Student: The target is a bacterial acetyltransferase of the GNAT family. Where does the minibinder sit on it?

Target sequence: MIEVSAYRSEQFAGVQALWLEAFPDDPPWNSAANAIPAKLAVQPDLLLVASDGDAVLATVMAGYDGHRGWLYSVAVRRSHRRSGLGTQLIAEAERRLKALGCLKINLQVRATNAAVAAFYRRLGYEVEERVSMGKRL

Starting binder: MSVLEELIDFVRRHIEELRRGLSREEYRDLWAEFMYRYSRAVKHRPRLSREERRALEEFIEALEEALEENRDYPYIRASLKEMIRSSRELLAQR

The predicted pose of the binder on its target:
């Protein structure tokens, strides 16, 4: 039975394997070894995992900064991408953010990834005309 | 070597290093290596020998000491707390 809940330590190897499959080109600071302990130190209940028994099938990292919600690191195992699992996971993240008082959720999609943008549009997300800027500290 | 044996061997090798103190990078590596082995071993619900229990208890003591030495570093503290909780979970499976 598929269950969505906050990350548990026994899921580390599964999450690591999923993220290597989903994000093969991510920089080192997004690796499971770096990102998981950082998230656990700040908002442990917002790293969500979809599992079937011992199998990790999907993750989302959600965040609430007191003003906006954010979604990061959405990954679904290739074998389960047409199963509605991504939708279920995002719905749970939205519910938890709403419970914290969040009124609006932001996310970023690479400009060239029309399929992912279409997925979020079907969930009610709108493309906003913004310049995305970052600075490495 | 079994997944449990790999975990216990890892734990034994790192107790003294942990007590001497680690850099941030070393804590990250310790956490990742421990969690990888722990997550594989715990799913088999292993039965621990007396010697294996002692190794985990000593590891927990070293981790608790490290917590006292790292009061102002939330990332390191979260990593240490997770390893403590995981080690206690293994000890409780008997």
């Amino acid at each position: 039975m598929i269950e969505v809940s906050a990350y548990r330590s026994e899921q580390f190897a599964g999450v690591q394997a999923l993220w290597l499959e989903a994000f093969p080109d991510d920089p080192p600071w997004n690796s499971a070894a770096n990102a998981i302990p950082a998230k656990l130190a700040v908002q442990p209940d917002l790293l969500l995992v979809a599992s079937d028994g011992d199998a990790v099938l999907a993750t989302v990292m959600a965040g609430y900064d007191g003003h906006r919600g954010w979604l990061y690191s959405v990954a679904v195992r290739r074998s389960h991408r047409r199963s509605g699992l991504g939708t279920q996971l995002i719905a749970e993240a939205e519910r938890r953010l709403k419970a914290l008082g969040c009124l609006k959720i932001n996310l970023q999609v690479r400009a060239t990834n029309a399929a992912v943008a279409a997925f979020y549009r079907r969930l009610g997300y709108e493309v906003e005309e913004r310049v995305s800027m970052g600075k490495r500290l | 070597m079994s997944v449990l044996e790999e975990l216990i061997d890892f734990v034994r090798r790192h107790i003294e290093e942990l007590r001497r103190g680690l850099s941030r990078e070393e804590y990250r590596d310790l956490w990742a290596e421990f969690m990888y082995r722990y997550s594989r071993a715990v799913k088999h619900r292993p039965r621990l020998s007396r010697e294996e229990r002692r190794a985990l208890e000593e590891f927990i003591e070293a981790l608790e000491e490290a917590l006292e030495e790292n009061r102002d570093y939330p990332y390191i503290r979260a990593s240490l707390k997770e390893m403590i909780r995981s080690s206690r979970e293994l000890l409780a499976q008997r």

Tutor: The binder's second and fourth helices cover two largely helical stretches of the target, Ser9 to Ala13 and Ala33 to Ala41, and reach Asp54 in a loop. All structures and binding effects here are computed predictions, not laboratory observations.

Student: Trp31, in the binder's second helix, lies against target Phe12, Ala33, Ile36 and Pro37, while its loop residues Ser23 and Tyr73 make no lasting contact. What does Ser23→Asp/Trp31→Phe/Tyr73→Asp do?

Tutor: It is predicted to boost binding and becomes the parent sequence for further mutations. Phe31 keeps target Phe12 and Pro37, binder Tyr75 gains a hydrogen bond to the target's Ala33 backbone, and binder Glu82 reaches target Leu40. The smaller ring may let the helices settle, though the aspartates could also contribute.

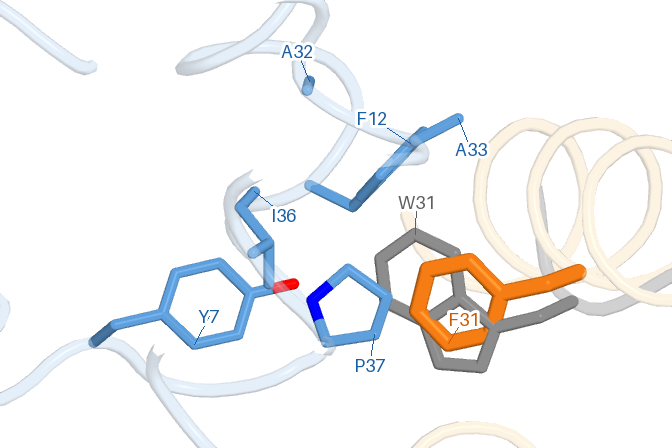
Trp31→Phe, with the old side chain gray, the new one orange, and target residues including Phe12, Ala33, Ile36 and Pro37 blue. Each close-up shows one of several predicted models, with close polar atoms joined by dashes; the text counts only contacts that most of the models share.

Student: Besides making that bond, Tyr75 in the fourth helix touches target Asn34 and Pro37. What about Tyr75→Asp?

Tutor: That variant ranks far lower, with no reliable placement on the target. Aspartate is probably too short for the bond and cannot replace the ring's packing.

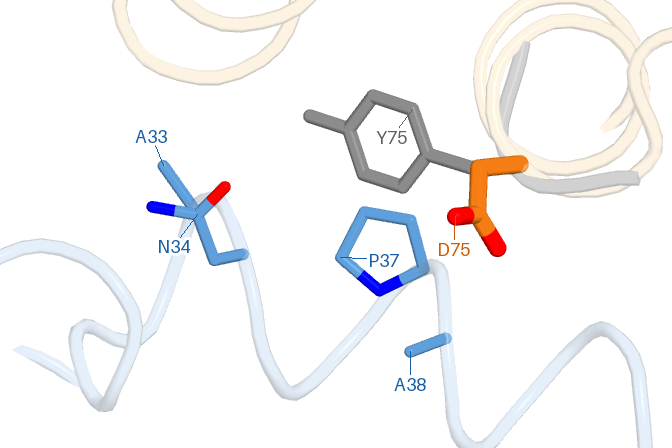
Tyr75→Asp, overlaid on the parent's pose beside target Ala33, Asn34, Pro37 and Ala38.

Student: And Phe31→Met, replacing the ring against target Phe12 and Pro37?

Tutor: It is predicted to weaken binding. Met31 keeps only Pro37, the binder shifts, and its Tyr75 loses both the backbone bond and target Pro37. A flexible chain may brace this patch less well.

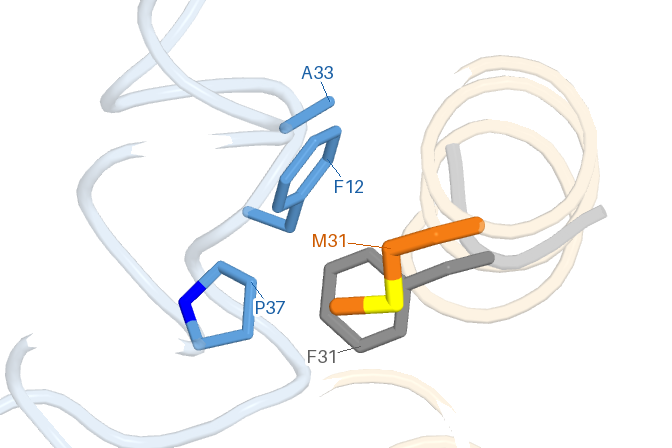
Phe31→Met near target Phe12, Ala33 and Pro37.

Student: Binder Arg40 grazes target Ala13. How does Phe31→Met/Arg40→Lys fare?

Tutor: It ranks lower than the parent sequence. Lys40 has no stable contact, Met31 again misses target Phe12, and Tyr75 again loses its bond, which points toward the methionine.

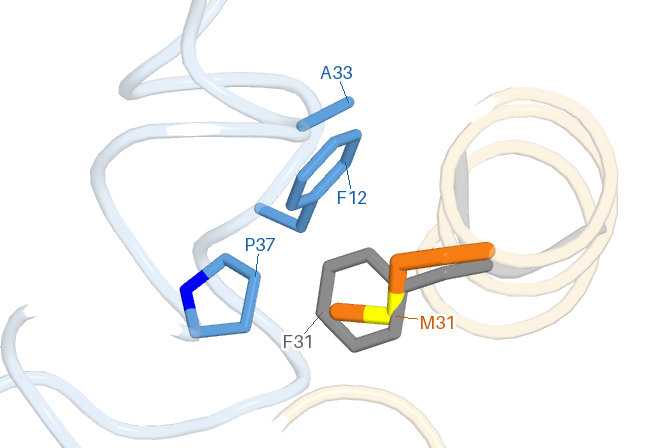
Phe31→Met in the double variant, with target Phe12, Ala33 and Pro37.

Student: Along the second helix, Met35 rests on target Ser9 and Phe12, and Lys43 on target Asp54. What of Met35→Phe/Lys43→Ala?

Tutor: It is a much poorer predicted binder, without a dependable pose. A rigid ring may not fit at 35, or losing a positive charge beside Asp54 may hurt.

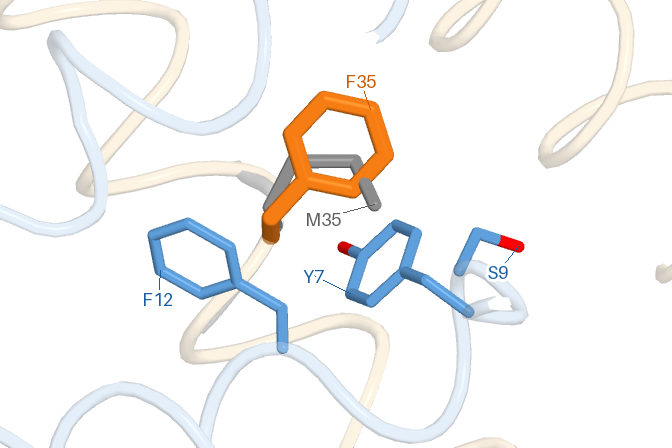
Met35→Phe, overlaid on the parent's pose near target Tyr7, Ser9 and Phe12.

Student: Consider Arg28→Tyr/Ala32→Val/Glu82→Lys. Arg28 meets target Ala33 and Asn34, Ala32 brushes target Phe12 and Ala33, and Glu82 contacts target Ser9 and Leu40.

Tutor: Together they are predicted to diminish binding sharply, and no convincing complex emerges. Bulk at 32 or charge reversal at 82 could be responsible, but neither is isolated.

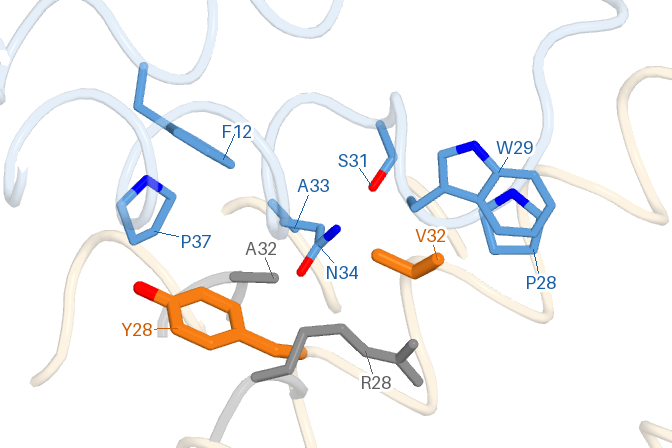
Arg28→Tyr/Ala32→Val near target Phe12, Ala33, Asn34 and Pro37.

Student: Binder Ser86 hydrogen-bonds to target Ser9. What if it changes along with those residues at 28 and 31, in Arg28→Tyr/Phe31→Val/Ser86→Asn?

Tutor: The set is predicted to be harmless, ranking about level, so the parent sequence stays. Asn86 preserves the bond, Tyr28 keeps target Asn34, and Val31 only skims target Ala33. Binder Met35 and Glu82 now reach target Pro37, perhaps compensating for the missing ring.

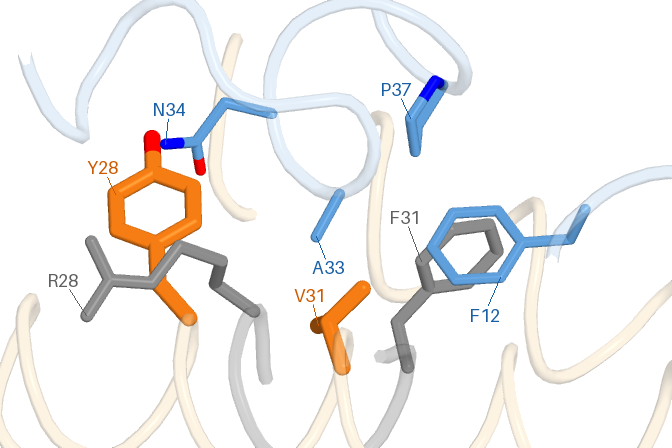
Arg28→Tyr/Phe31→Val with target Phe12, Ala33, Asn34 and Pro37.

Student: Binder Tyr36 leans on target Ala13, and Ser79 just reaches target Pro37. What does Tyr36→Ser/Ser79→Ala do?

Tutor: It is predicted to strengthen binding, and both mutations carry forward. Ala79 sits against Pro37, Ser36 lightly meets target Phe12, Ala13 and Gln16, and binder Glu82 gains a hydrogen bond to target Ser9. A methyl plausibly suits proline's nonpolar ring better than a hydroxyl, though trimming 36 may matter too.

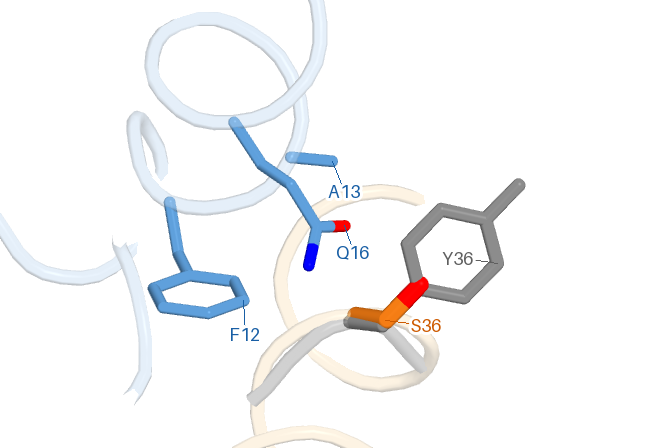
Tyr36→Ser beside target Phe12, Ala13 and Gln16.

Student: What about Met35→His/Ser39→Tyr/Glu82→Gln? Ser39 touches target Glu10 and bonds to the Ala13 backbone, while Met35 and Glu82 both contact target Ser9.

Tutor: That ranks far lower, and its placement is uncertain. Tyrosine probably cannot fit where serine approaches the backbone, and histidine may be too polar beside target Phe12, but the effects cannot be separated.

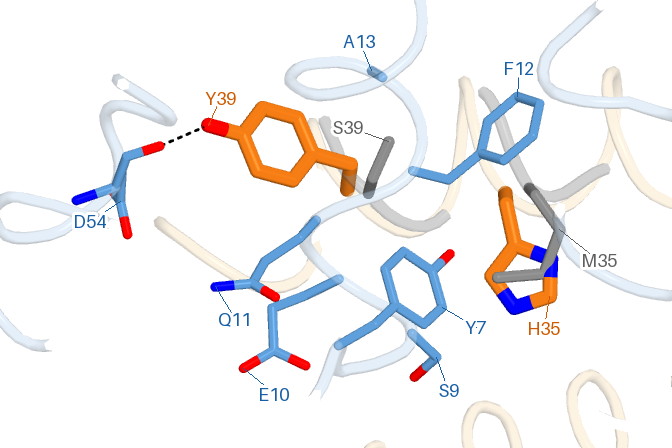
Met35→His/Ser39→Tyr near target Ser9, Glu10, Phe12 and Ala13.

Student: And Tyr38→Arg, where the ring lies against target Ser9?

Tutor: It is predicted to be very harmful. Arg38 only grazes target Ser9 and Glu10, and binder Ser39 moves its backbone bond from target Ala13 to Glu10. The ring's packing apparently matters more than an opposite charge near Glu10.

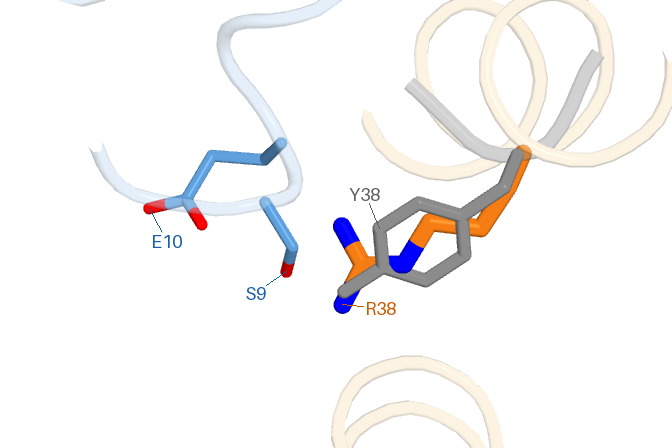
Tyr38→Arg beside target Ser9 and Glu10.

Student: Binder Ala32 still brushes target Phe12 and Ala33. How does Ala32→Gly fare?

Tutor: It ranks higher and becomes the parent sequence. Gly32 makes the same light contacts, and binder Glu82 loses its hydrogen bond to target Ser9, so contacts do not explain the gain. Removing the methyl might ease a tight approach.

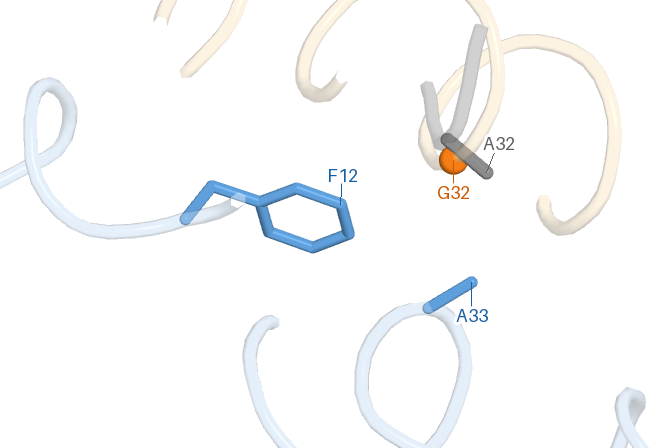
Ala32→Gly facing target Phe12 and Ala33.

Student: Take Arg28→Pro/Gly32→Asp/Arg85→Leu. It changes that glycine, the arginine on target Ala33 and Asn34, and another that skims target Ser9.

Tutor: This is a far poorer predicted binder, with no trustworthy pose. Proline could distort the second helix, or aspartate could crowd a nonpolar patch with charge.

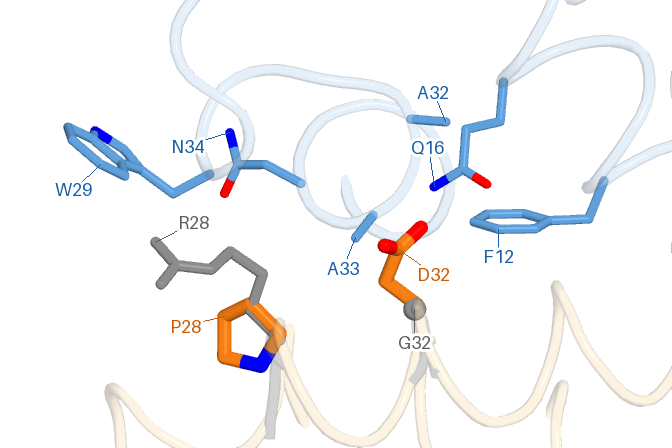
Arg28→Pro/Gly32→Asp, overlaid on the parent's pose near target Phe12, Ala33 and Asn34.

Student: Binder Phe31, Met35 and Ser36 now all touch target Phe12. What happens with Phe31→Met/Met35→Trp/Ser36→Asn?

Tutor: It is predicted to weaken binding greatly, leaving the pose unresolved. Met31 is already unfavorable alone in an earlier parent, and tryptophan may overfill the neighboring space.

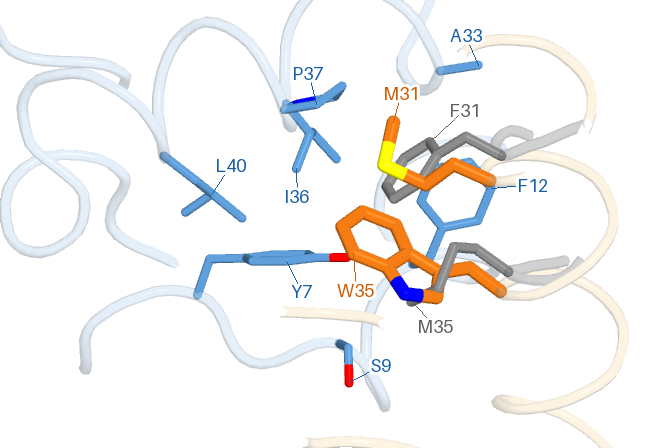
Phe31→Met/Met35→Trp near target Ser9, Phe12, Pro37 and Leu40.

Student: And Phe31→Leu/Arg40→Glu/Ala79→Gln? Phe31 spans target Phe12, Ala33 and Pro37, Arg40 grazes target Ala13, and Ala79 meets Pro37.

Tutor: The variant ranks much lower. Gln79 hydrogen-bonds to target Asn34 and the Ala33 backbone, but binder Tyr75 loses its own bond and its Pro37 contact. Leu31 misses Phe12, while Glu40 still grazes Ala13. Glutamine may displace Tyr75, though the other mutations could share the blame.

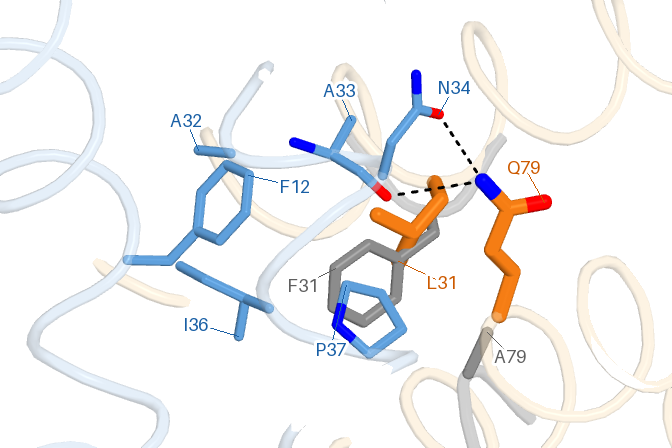
Phe31→Leu/Ala79→Gln with target Phe12, Ala33, Asn34 and Pro37.

Student: What about Ala79→Met alone, at that contact with target Pro37?

Tutor: It is predicted to diminish binding greatly. Met79 retains Pro37, yet binder Tyr75 loses its backbone bond, suggesting that even nonpolar bulk here disturbs it.

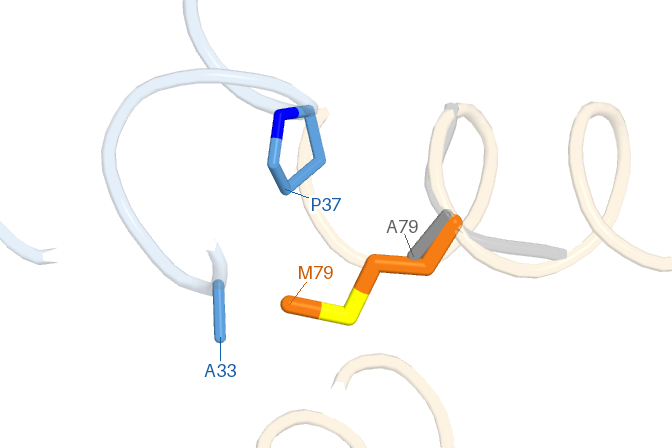
Ala79→Met beside target Ala33 and Pro37.

Student: Binder Lys43 now only just reaches target Asp54. How does Lys43→Glu/Ala79→Gln do?

Tutor: The pair is predicted to be very harmful. Glu43 puts a negative charge against Asp54. Gln79 again bonds to the target's Ala33 backbone as binder Tyr75 lets go, and binder Ala78 leaves target Ala41. Repulsion and crowding may both contribute.

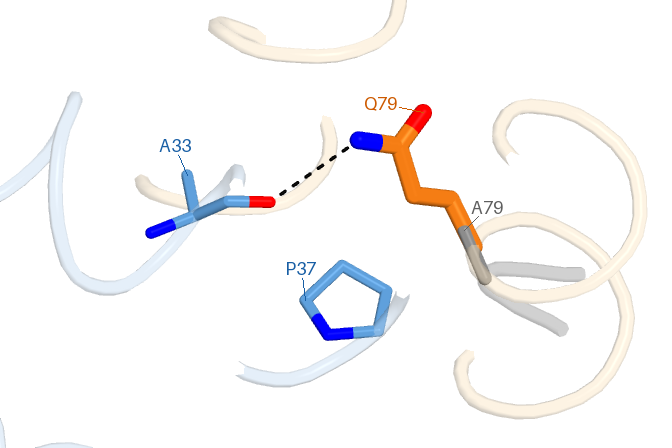
Ala79→Gln beside target Ala33 and Pro37.

Student: And Arg24→Leu, at a second-helix position with no persistent target contact?

Tutor: It ranks lower. Leu24 makes no steady contact either. Binder Glu82 regains its bond to target Ser9, and binder Glu89 nears the like-charged target Glu10, but nothing local explains the outcome.

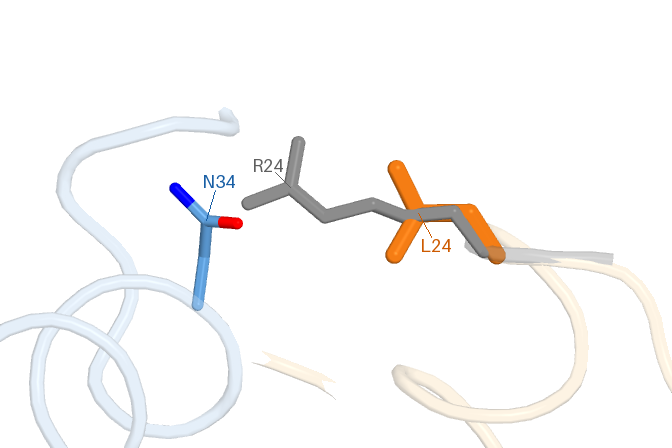
Arg24→Leu with target Asn34.

Student: Which design comes out best overall?

Tutor: The one carrying Ser23→Asp/Trp31→Phe/Ala32→Gly/Tyr36→Ser/Tyr73→Asp/Ser79→Ala. It is a far better predicted binder than the start, with a confidently modelled interface.

Final binder: MSVLEELIDFVRRHIEELRRGLDREEYRDLFGEFMSRYSRAVKHRPRLSREERRALEEFIEALEEALEENRDDPYIRAALKEMIRSSRELLAQR

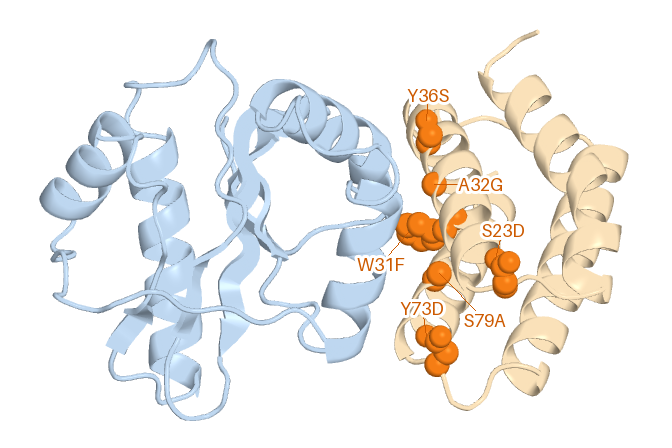
The final complex, with the target pale blue, the binder pale orange, and side chains that differ from the start as orange spheres.

Student: So what does this target want from a binder?

Tutor: The predictions favor snug nonpolar cover over target Phe12 and Pro37, supplied by binder Phe31, Met35 and Ala79, although Val31 is tolerated in one combination. They favor tyrosine at binder 75, bonded to the target's Ala33 backbone, and at 38, against target Ser9. The best design also keeps Ser39 bonded to the target's Ala13 backbone and a hydrogen-bonding partner for Ser9 at 86.

Small side chains are favored at binder 32 and 79, and perhaps 36. The predictions argue against methionine at 31 and long side chains at 79, even those adding hydrogen bonds. Less certainly, since these come only in combinations, they disfavor rings at 35 or 39 and a negative charge beside target Asp54.